# Minibinder variants against acyl carrier protein phosphodiesterase

The target was acyl carrier protein phosphodiesterase from Bacteroidota.

Target sequence: MNYLAHLYLSGSDPDITIGNFIGDFVKGKAFERFDPKIQTGVLLHRTIDEYTDSHPVVMQSKERLRPNYRHYAPVIVDIFYDHFLAAKWNDFHHEPLLQFTERFFDLTSDYAHIIPDKARQMLAYMKRDNWLYHYQHLRGIQQVLNGMSRRTTFDSHMELALADLKEDYEAYEHEFMTFFPDLKLCAHRFLNENTSPDTL

Starting binder: SEEIEYLRELADILREQPDNRRAYSAFMSALRYMLILGIPEEEDEELDDLAKEVHDIRMAYEEAVEEEEEEAEQ

This is the structural model for those sequences.
């Protein structure tokens, strides 16, 4: 899953949310240096990605893209799924998407000292253009795909993937709507098992 | 780079253990990390070869599991 889904699935705990946000930048046992709830957030990040990477419904989405996008197909699907989460946001969360994204960006200011340098570089772009808010728009998805395509040294064709989203829109939407309830249960179970008062 | 060396090690594990979900997830996580950072030009072809190989290993494993489940259901 991409950044919006990870933030949504973290619940309301600031430490868990930050841990999940930085998860891609914290390798191996490096997470053990953080406060316990931030560690839980990193482990939640890994649990979400492990569940997503092996899910047969997500594999259907990836295989549709793999002939044209090769090893970029998983990242493209993650972006597509965050589009549906953002576009359907009122079905998932009571707080308006804009306020949810602004609250997250304000939160990151309190954690500047623990956010890894490379995560902070990404955060600067996300905050400047509010990527998370604009995932709900196809224009926003195009801008994210363009930005990721510019970071490759060879032609990934990722900027062309919006046409694939439009062509098979209902298929990707159905796959997201089938998958995401399962992922929500996975994340909810993880949080219940790892944030009980007994673990304090 | 250290990232491509780690991907080589995970690919070696997956060649020997196609069913190793932890190694597969670690490979996908490291690949995502390299895509976020930007892939060095000199590593791009090798990255593509590794990613294709790991994908082929995973697809063959998933197909074998599906066939086994279908036979068990009769």
């Amino acid at each position: 899953m991409n950044y919006l889904a990870h933030l949504y699935l973290s619940g309301s705990d600031p430490d868990i949310t930050i841990g999940n946000f930085i998860g891609d930048f914290v390798k191996g046992k490096a997470f053990e240096r953080f406060d316990p709830k931030i560690q839980t957030g990193v482990l939640l990040h890994r649990t979400i990605d492990e569940y997503t990477d092996s899910h047969p419904v997500v594999m259907q989405s990836k295989e549709r893209l793999r002939p044209n996008y090769r090893h970029y197909a998983p990242v493209i699907v993650d972006i597509f799924y965050d589009h549906f989460l953002a576009a359907k946001w009122n079905d998932f969360h009571h707080e308006p998407l804009l306020q949810f994204t602004e609250r997250f960006f304000d939160l990151t200011s309190d954690y500047a000292h623990i956010i890894p340098d490379k995560a902070r570089q990404m955060l600067a772009y996300m905050k400047r253009d509010n990527w998370l808010y604009h995932y709900q728009h196809l224009r926003g998805i195009q801008q994210v795909l363009n930005g990721m395509s510019r970071r490759t040294t060879f032609d990934s064709h990722m900027e062309l993937a919006l046409a694939d989203l439009k062509e098979d829109y209902e298929a990707y939407e159905h796959e997201f709507m089938t998958f995401f309830p399962d992922l929500k249960l996975c994340a909810h179970r993880f949080l219940n098992e790892n944030t009980s008062p007994d673990t304090l | 780079s250290e990232e491509i060396e780690y991907l080589r090690e995970l690919a070696d594990i997956l060649r020997e253990q196609p069913d190793n979900r932890r190694a597969y997830s670690a490979f996908m996580s490291a690949l995502r990390y390299m895509l976020i950072l930007g892939i060095p030009e000199e590593e791009d072809e090798e990255l593509d070869d590794l990613a294709k190989e790991v994908h082929d290993i995973r697809m063959a494993y998933e197909e074998a599991v599906e066939e086994e489940e279908e036979e068990a259901e009769q």

All structures and mutation effects described here were predicted computationally, not measured.

## Helix 3 and the preceding loop

L47H replaced a leucine in binder helix 3 that only grazed target H71. What it did to predicted binding was reduce it sharply, and the starting binder remained the parent sequence. The variant could not be placed reliably, so no contacts explained the loss, though histidine may have been too polar for the site.

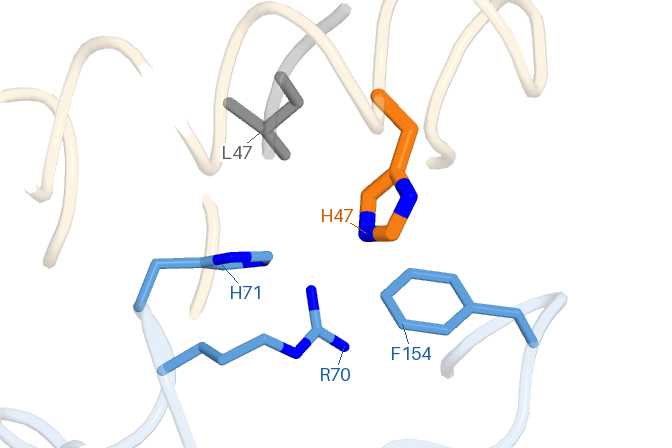
L47H laid onto the parent pose near target R70, H71 and F154, with the old side chain gray, the new one orange and target residues blue. In every panel, a dashed line is a polar contact in that particular model; a bond that most other predictions lack is treated as absent in the text.

I39V shortened a binder loop residue that packed against target Y72 and made a backbone hydrogen bond to T153. Predicted affinity rose steeply, and this became the parent sequence. Valine kept no steady target contact, but the binder shifted, bringing its E3, Y6 and R21 against target K118, K27 and E50, respectively. The benefit probably came from this reseating.

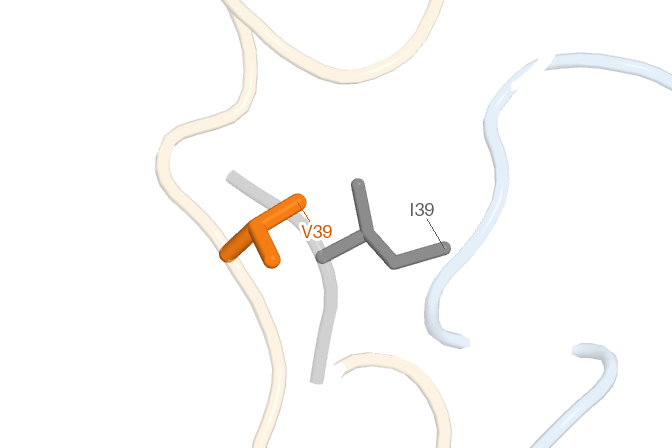
I39V, with the old binder laid onto the new pose and no target residue close enough to draw.

## Helix 2 and the turn into helix 3

L37D put an acid in place of a helix 2 leucine that rested on target M122. Due to this mutation, the modelled interaction was badly undermined, and the parent was kept. Aspartate formed a salt bridge with target K118, but the pose moved and binder E3 lost its own bridge to that lysine. The new charge pair apparently could not replace hydrophobic packing.

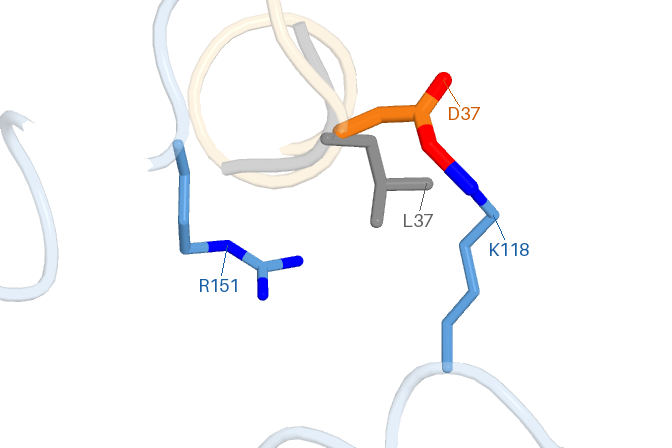
L37D near target K118 and R151, with the old binder laid onto the new pose.

L35M changed a helix 2 leucine lying against target Y72, M148 and M158. The binder bearing it was predicted to stick far less well than the parent, so leucine stayed. Methionine met target H71, Y72 and V75 in a shifted pose that lost the contacts gained with I39V. The branched shape of leucine may have mattered as much as its hydrophobicity.

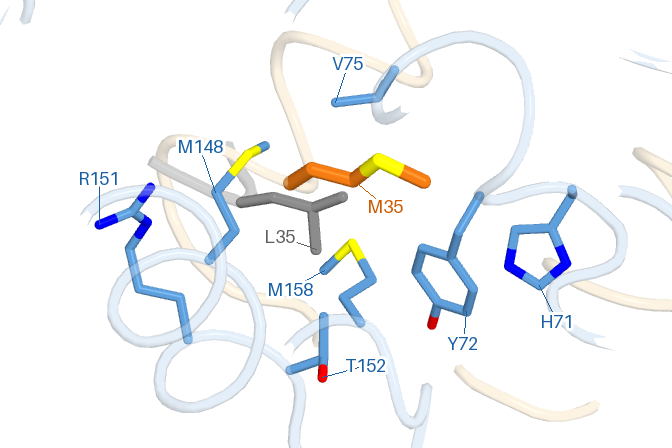
L35M among target H71, Y72, V75, M148 and M158.

E41V removed a helix 3 glutamate that touched target T153. The predicted change in binding was negligible, and the mutation was not kept. Valine only brushed target H71, and the bridge from binder E3 to target K118 disappeared, suggesting that neither this bridge nor the glutamate's contact was essential.

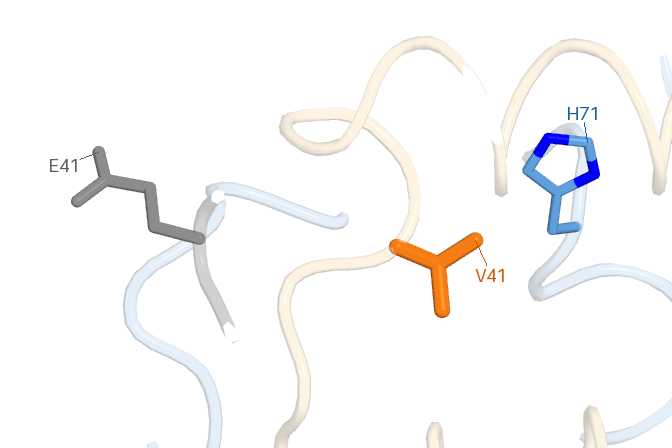
E41V near target H71, with the old binder laid onto the new pose.

S25K and L37Q were combined in helix 2. The serine had packed against target D49 and E50 and hydrogen-bonded to D53, while the leucine touched target M122. What the pair did to predicted binding was weaken it greatly, leaving the parent in place. No dependable pose emerged. Crowding by lysine and loss of hydrophobic packing were both plausible, but could not be separated.

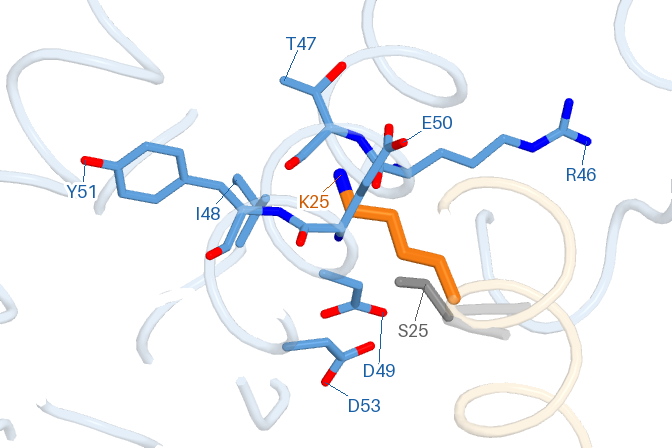
S25K laid onto the parent pose, with nearby target residues including D49, E50 and D53.

R21Q and I36V also came together in helix 2. The arginine had touched target E50 and S54, and the isoleucine had packed against target Y3, M122, W131 and M148. Predicted affinity went up, and both entered the parent sequence. Glutamine only skimmed the arginine's partners, while valine retained target M122, W131 and a backbone hydrogen bond to R151. Binder L37 gained target Q121, and binder E62 formed a salt bridge with target R66. These adjustments may have helped, but neither mutation could be credited alone.

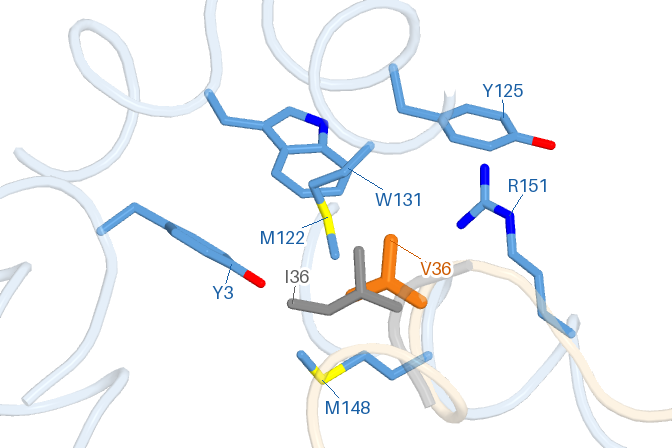
I36V among target Y3, M122, Y125, W131, M148 and R151.

L37Y replaced a leucine that by then nestled against target K118, Q121, M122 and Y125. Due to the tyrosine, the computed interaction was weakened, and leucine was retained. The ring made only glancing contact with target Q121 and R151, so its shape or polar hydroxyl probably suited this patch poorly.

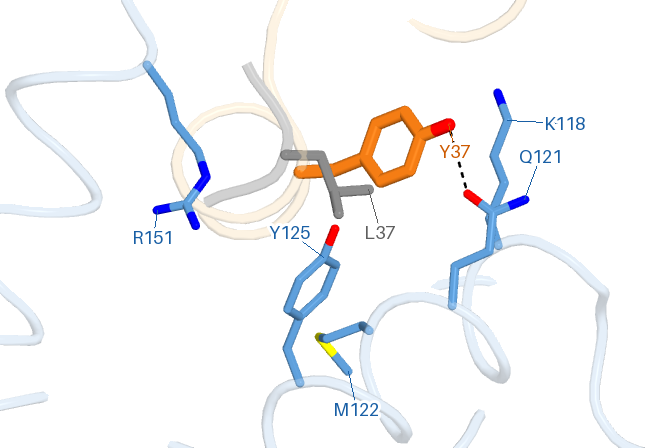
L37Y beside target K118, Q121, M122, Y125 and R151.

## Helix 3 beside target H71

D48W replaced a helix 3 aspartate that hydrogen-bonded to target H71 and Y72 and touched F154. The binder bearing it was expected to hold far more weakly than the parent and was set aside. Tryptophan lay against target R70, H71, Y72 and F154 without those hydrogen bonds, and binder K52 lost contact with target H71. Added bulk seemed a poor substitute for directed polar bonds.

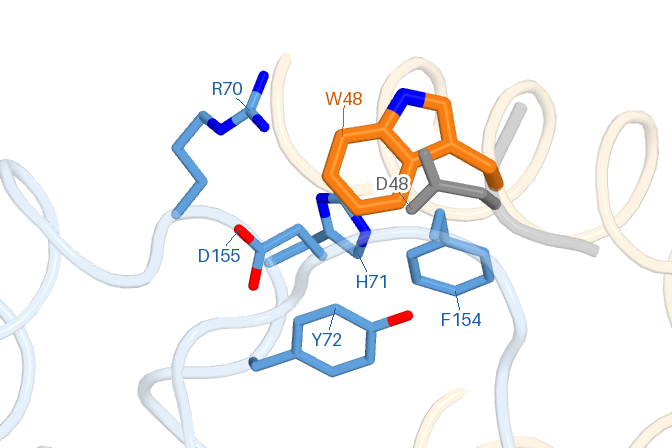
D48W beside target R70, H71, Y72, F154 and D155.

L37D was next paired with A51Q, changing both the leucine on the target's M122 patch and a helix 3 alanine against target H71. The predicted change was a large decrease in binding, and the parent stood. The complex had no trustworthy pose. Since L37D had been damaging alone in an earlier parent, it may have sufficed here, leaving the effect of A51Q unknown.

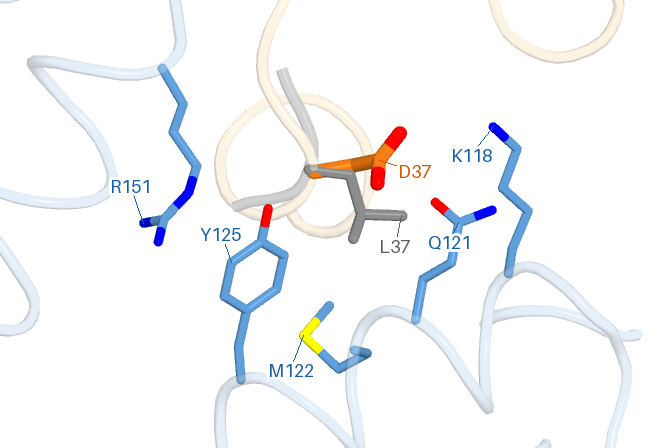
L37D laid onto the parent pose near target K118, Q121, M122, Y125 and R151.

## Helices 1 and 2 near target F25, K27 and E50

Y33P exchanged a helix 2 tyrosine that leaned on target D24 and F25. What it did to predicted binding was improve it, and it joined the parent sequence. Proline kept both contacts. Binder R32 gained packing against target Y3 and a hydrogen bond to the target M1 backbone, while binder Y6 bonded to the target G28 backbone. Proline usually strains a helix, but here its compactness may have let other side chains settle closer.

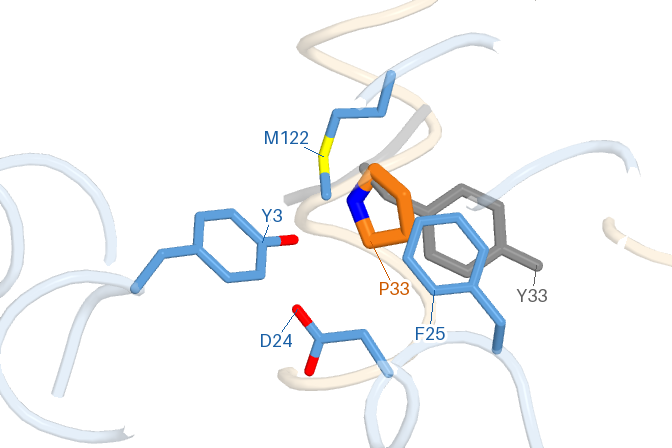
Y33P beside target Y3, D24, F25 and M122.

E3N and L47H altered a helix 1 glutamate that lightly touched target K27 and K118, and a helix 3 leucine now packed against target F154. Predicted affinity fell steeply, and neither was kept. The binder's placement was too uncertain to interpret. The earlier L47H result made histidine the likelier cause, although E3N was never tested alone.

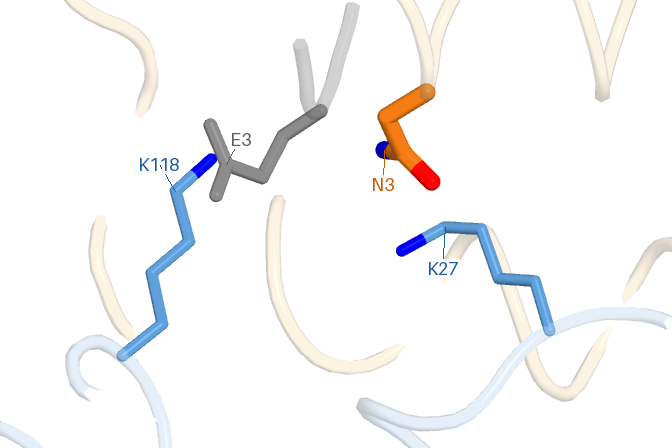
E3N near target K27 and K118.

R22E reversed the charge of a helix 2 arginine that formed a salt bridge with target E50. The modelled interaction was essentially undisturbed, and the parent was retained. Glutamate scarcely reached target E50, suggesting that the bridge contributed little and that the two acids could avoid each other.

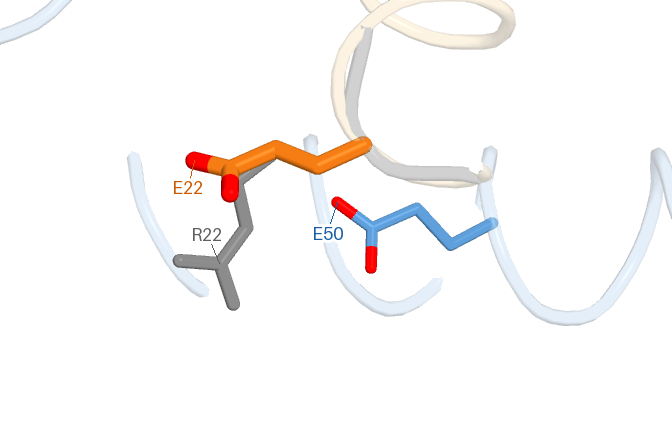
R22E beside target E50.

## The target's T152–F154 loop and M122 patch

D44Y replaced a helix 3 aspartate that lay along target T152, T153 and F154 and hydrogen-bonded to T153. The binder bearing it was predicted to stick about as well as the parent, which stayed unchanged. Tyrosine covered the same loop and reached target R151, bonding to its backbone. One set of contacts appeared to offset the other.

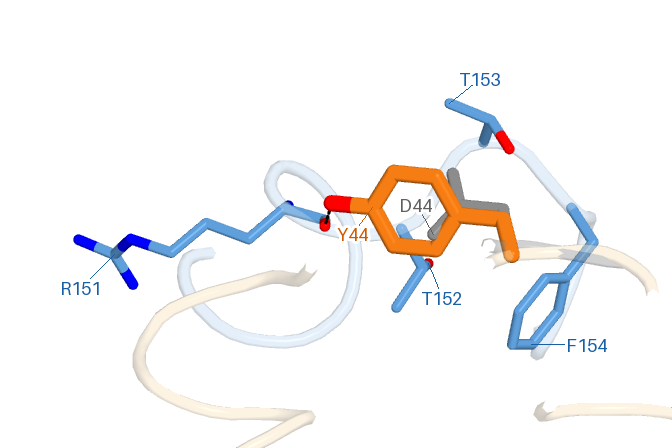
D44Y along target R151, T152, T153 and F154.

L37F and A51M enlarged the leucine against target K118, Q121, M122 and Y125 and the alanine against target H71. The predicted change in binding was essentially none, and neither was carried forward. Phenylalanine held target Q121, M122 and Y125, while methionine reached target Y72 as well as H71, and binder L35 lost that tyrosine. Both sites seemed to accept larger nonpolar groups, though opposing effects could have cancelled.

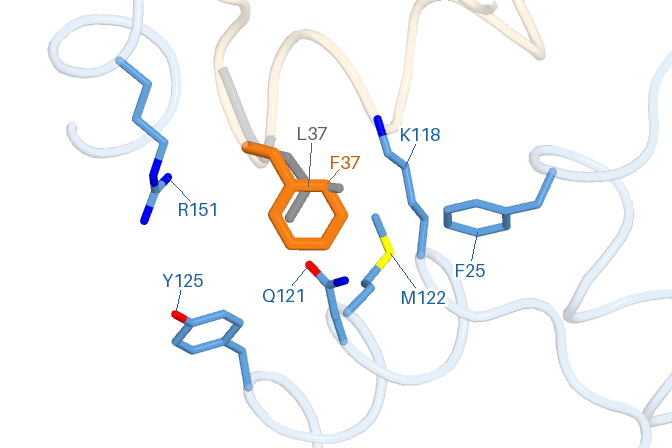
L37F among target F25, K118, Q121, M122, Y125 and R151.

D44I put a nonpolar side chain in place of the aspartate hydrogen-bonded to target T153. It did next to nothing to predicted binding, so aspartate stayed. Isoleucine packed against target T152 and T153 without the hydrogen bonds, implying that they were dispensable.

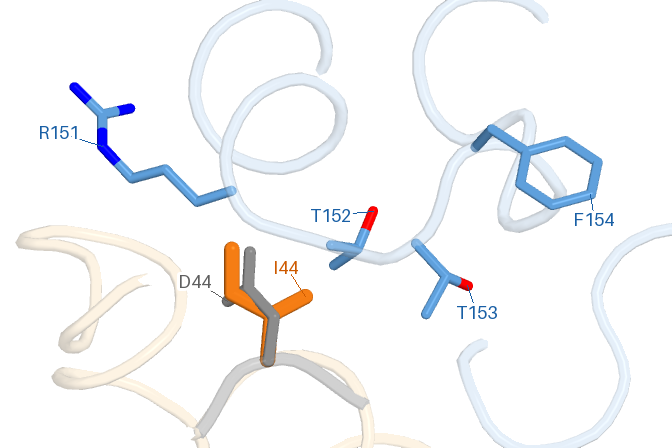
D44I along target R151, T152, T153 and F154.

V36M and D44R changed the valine against target M122 and W131 and the aspartate along target T152 to F154. Predicted affinity stayed about level, and the parent was kept. Methionine added target Y3 and M148, while arginine touched target R151 and T153 and bonded to the R151 backbone. The deeper hydrophobic reach brought no evident benefit, although the pairing could have masked one.

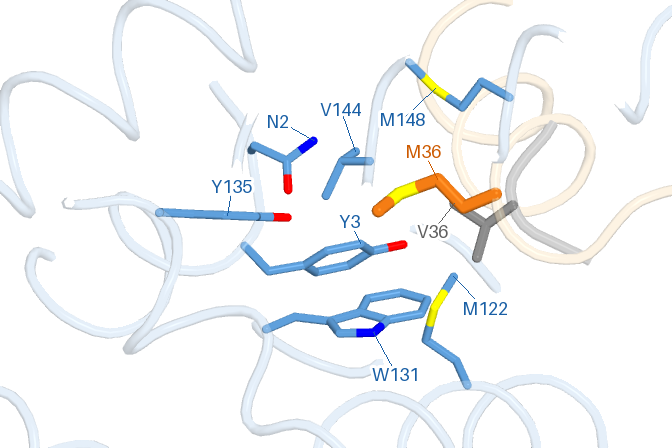
V36M among target residues including Y3, M122, W131 and M148.

## The interface as a whole

The best design carried R21Q, Y33P, I36V and I39V. It had a confidently modelled interface and was predicted to bind far better than the starting binder.

Final sequence: SEEIEYLRELADILREQPDNQRAYSAFMSALRPMLVLGVPEEEDEELDDLAKEVHDIRMAYEEAVEEEEEEAEQ

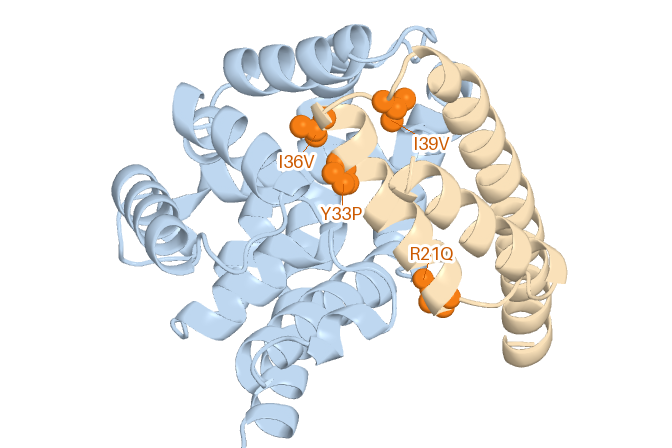
The final complex, with the target pale blue, the binder pale orange and the side chains changed by R21Q, Y33P, I36V and I39V as orange spheres.

The predictions favored a helix 2 with both hydrophobic and polar contacts. Binder L35 packed against target Y72, V75 and M148, while binder V36 and L37 covered the patch around target M122. Leucine suited positions 35 and 37, and proline outperformed tyrosine at 33. Binder R32 formed salt bridges with target D24, D49 and D78, and binder S25 hydrogen-bonded to target D53. This suggested a need for a positive charge and a small polar group, respectively, although neither position was varied alone.

Beyond that helix, the predictions favored valine at binder position 39, leucine at 47 against target F154, and a hydrogen-bonding aspartate at 48 facing target H71 and Y72. Binder positions 22, 41 and 44 tolerated quite different chemistry. The mutations to avoid, by predicted binding, were methionine at 35, aspartate or tyrosine at 37, histidine at 47 and tryptophan at 48, along with the combination of S25K and L37Q.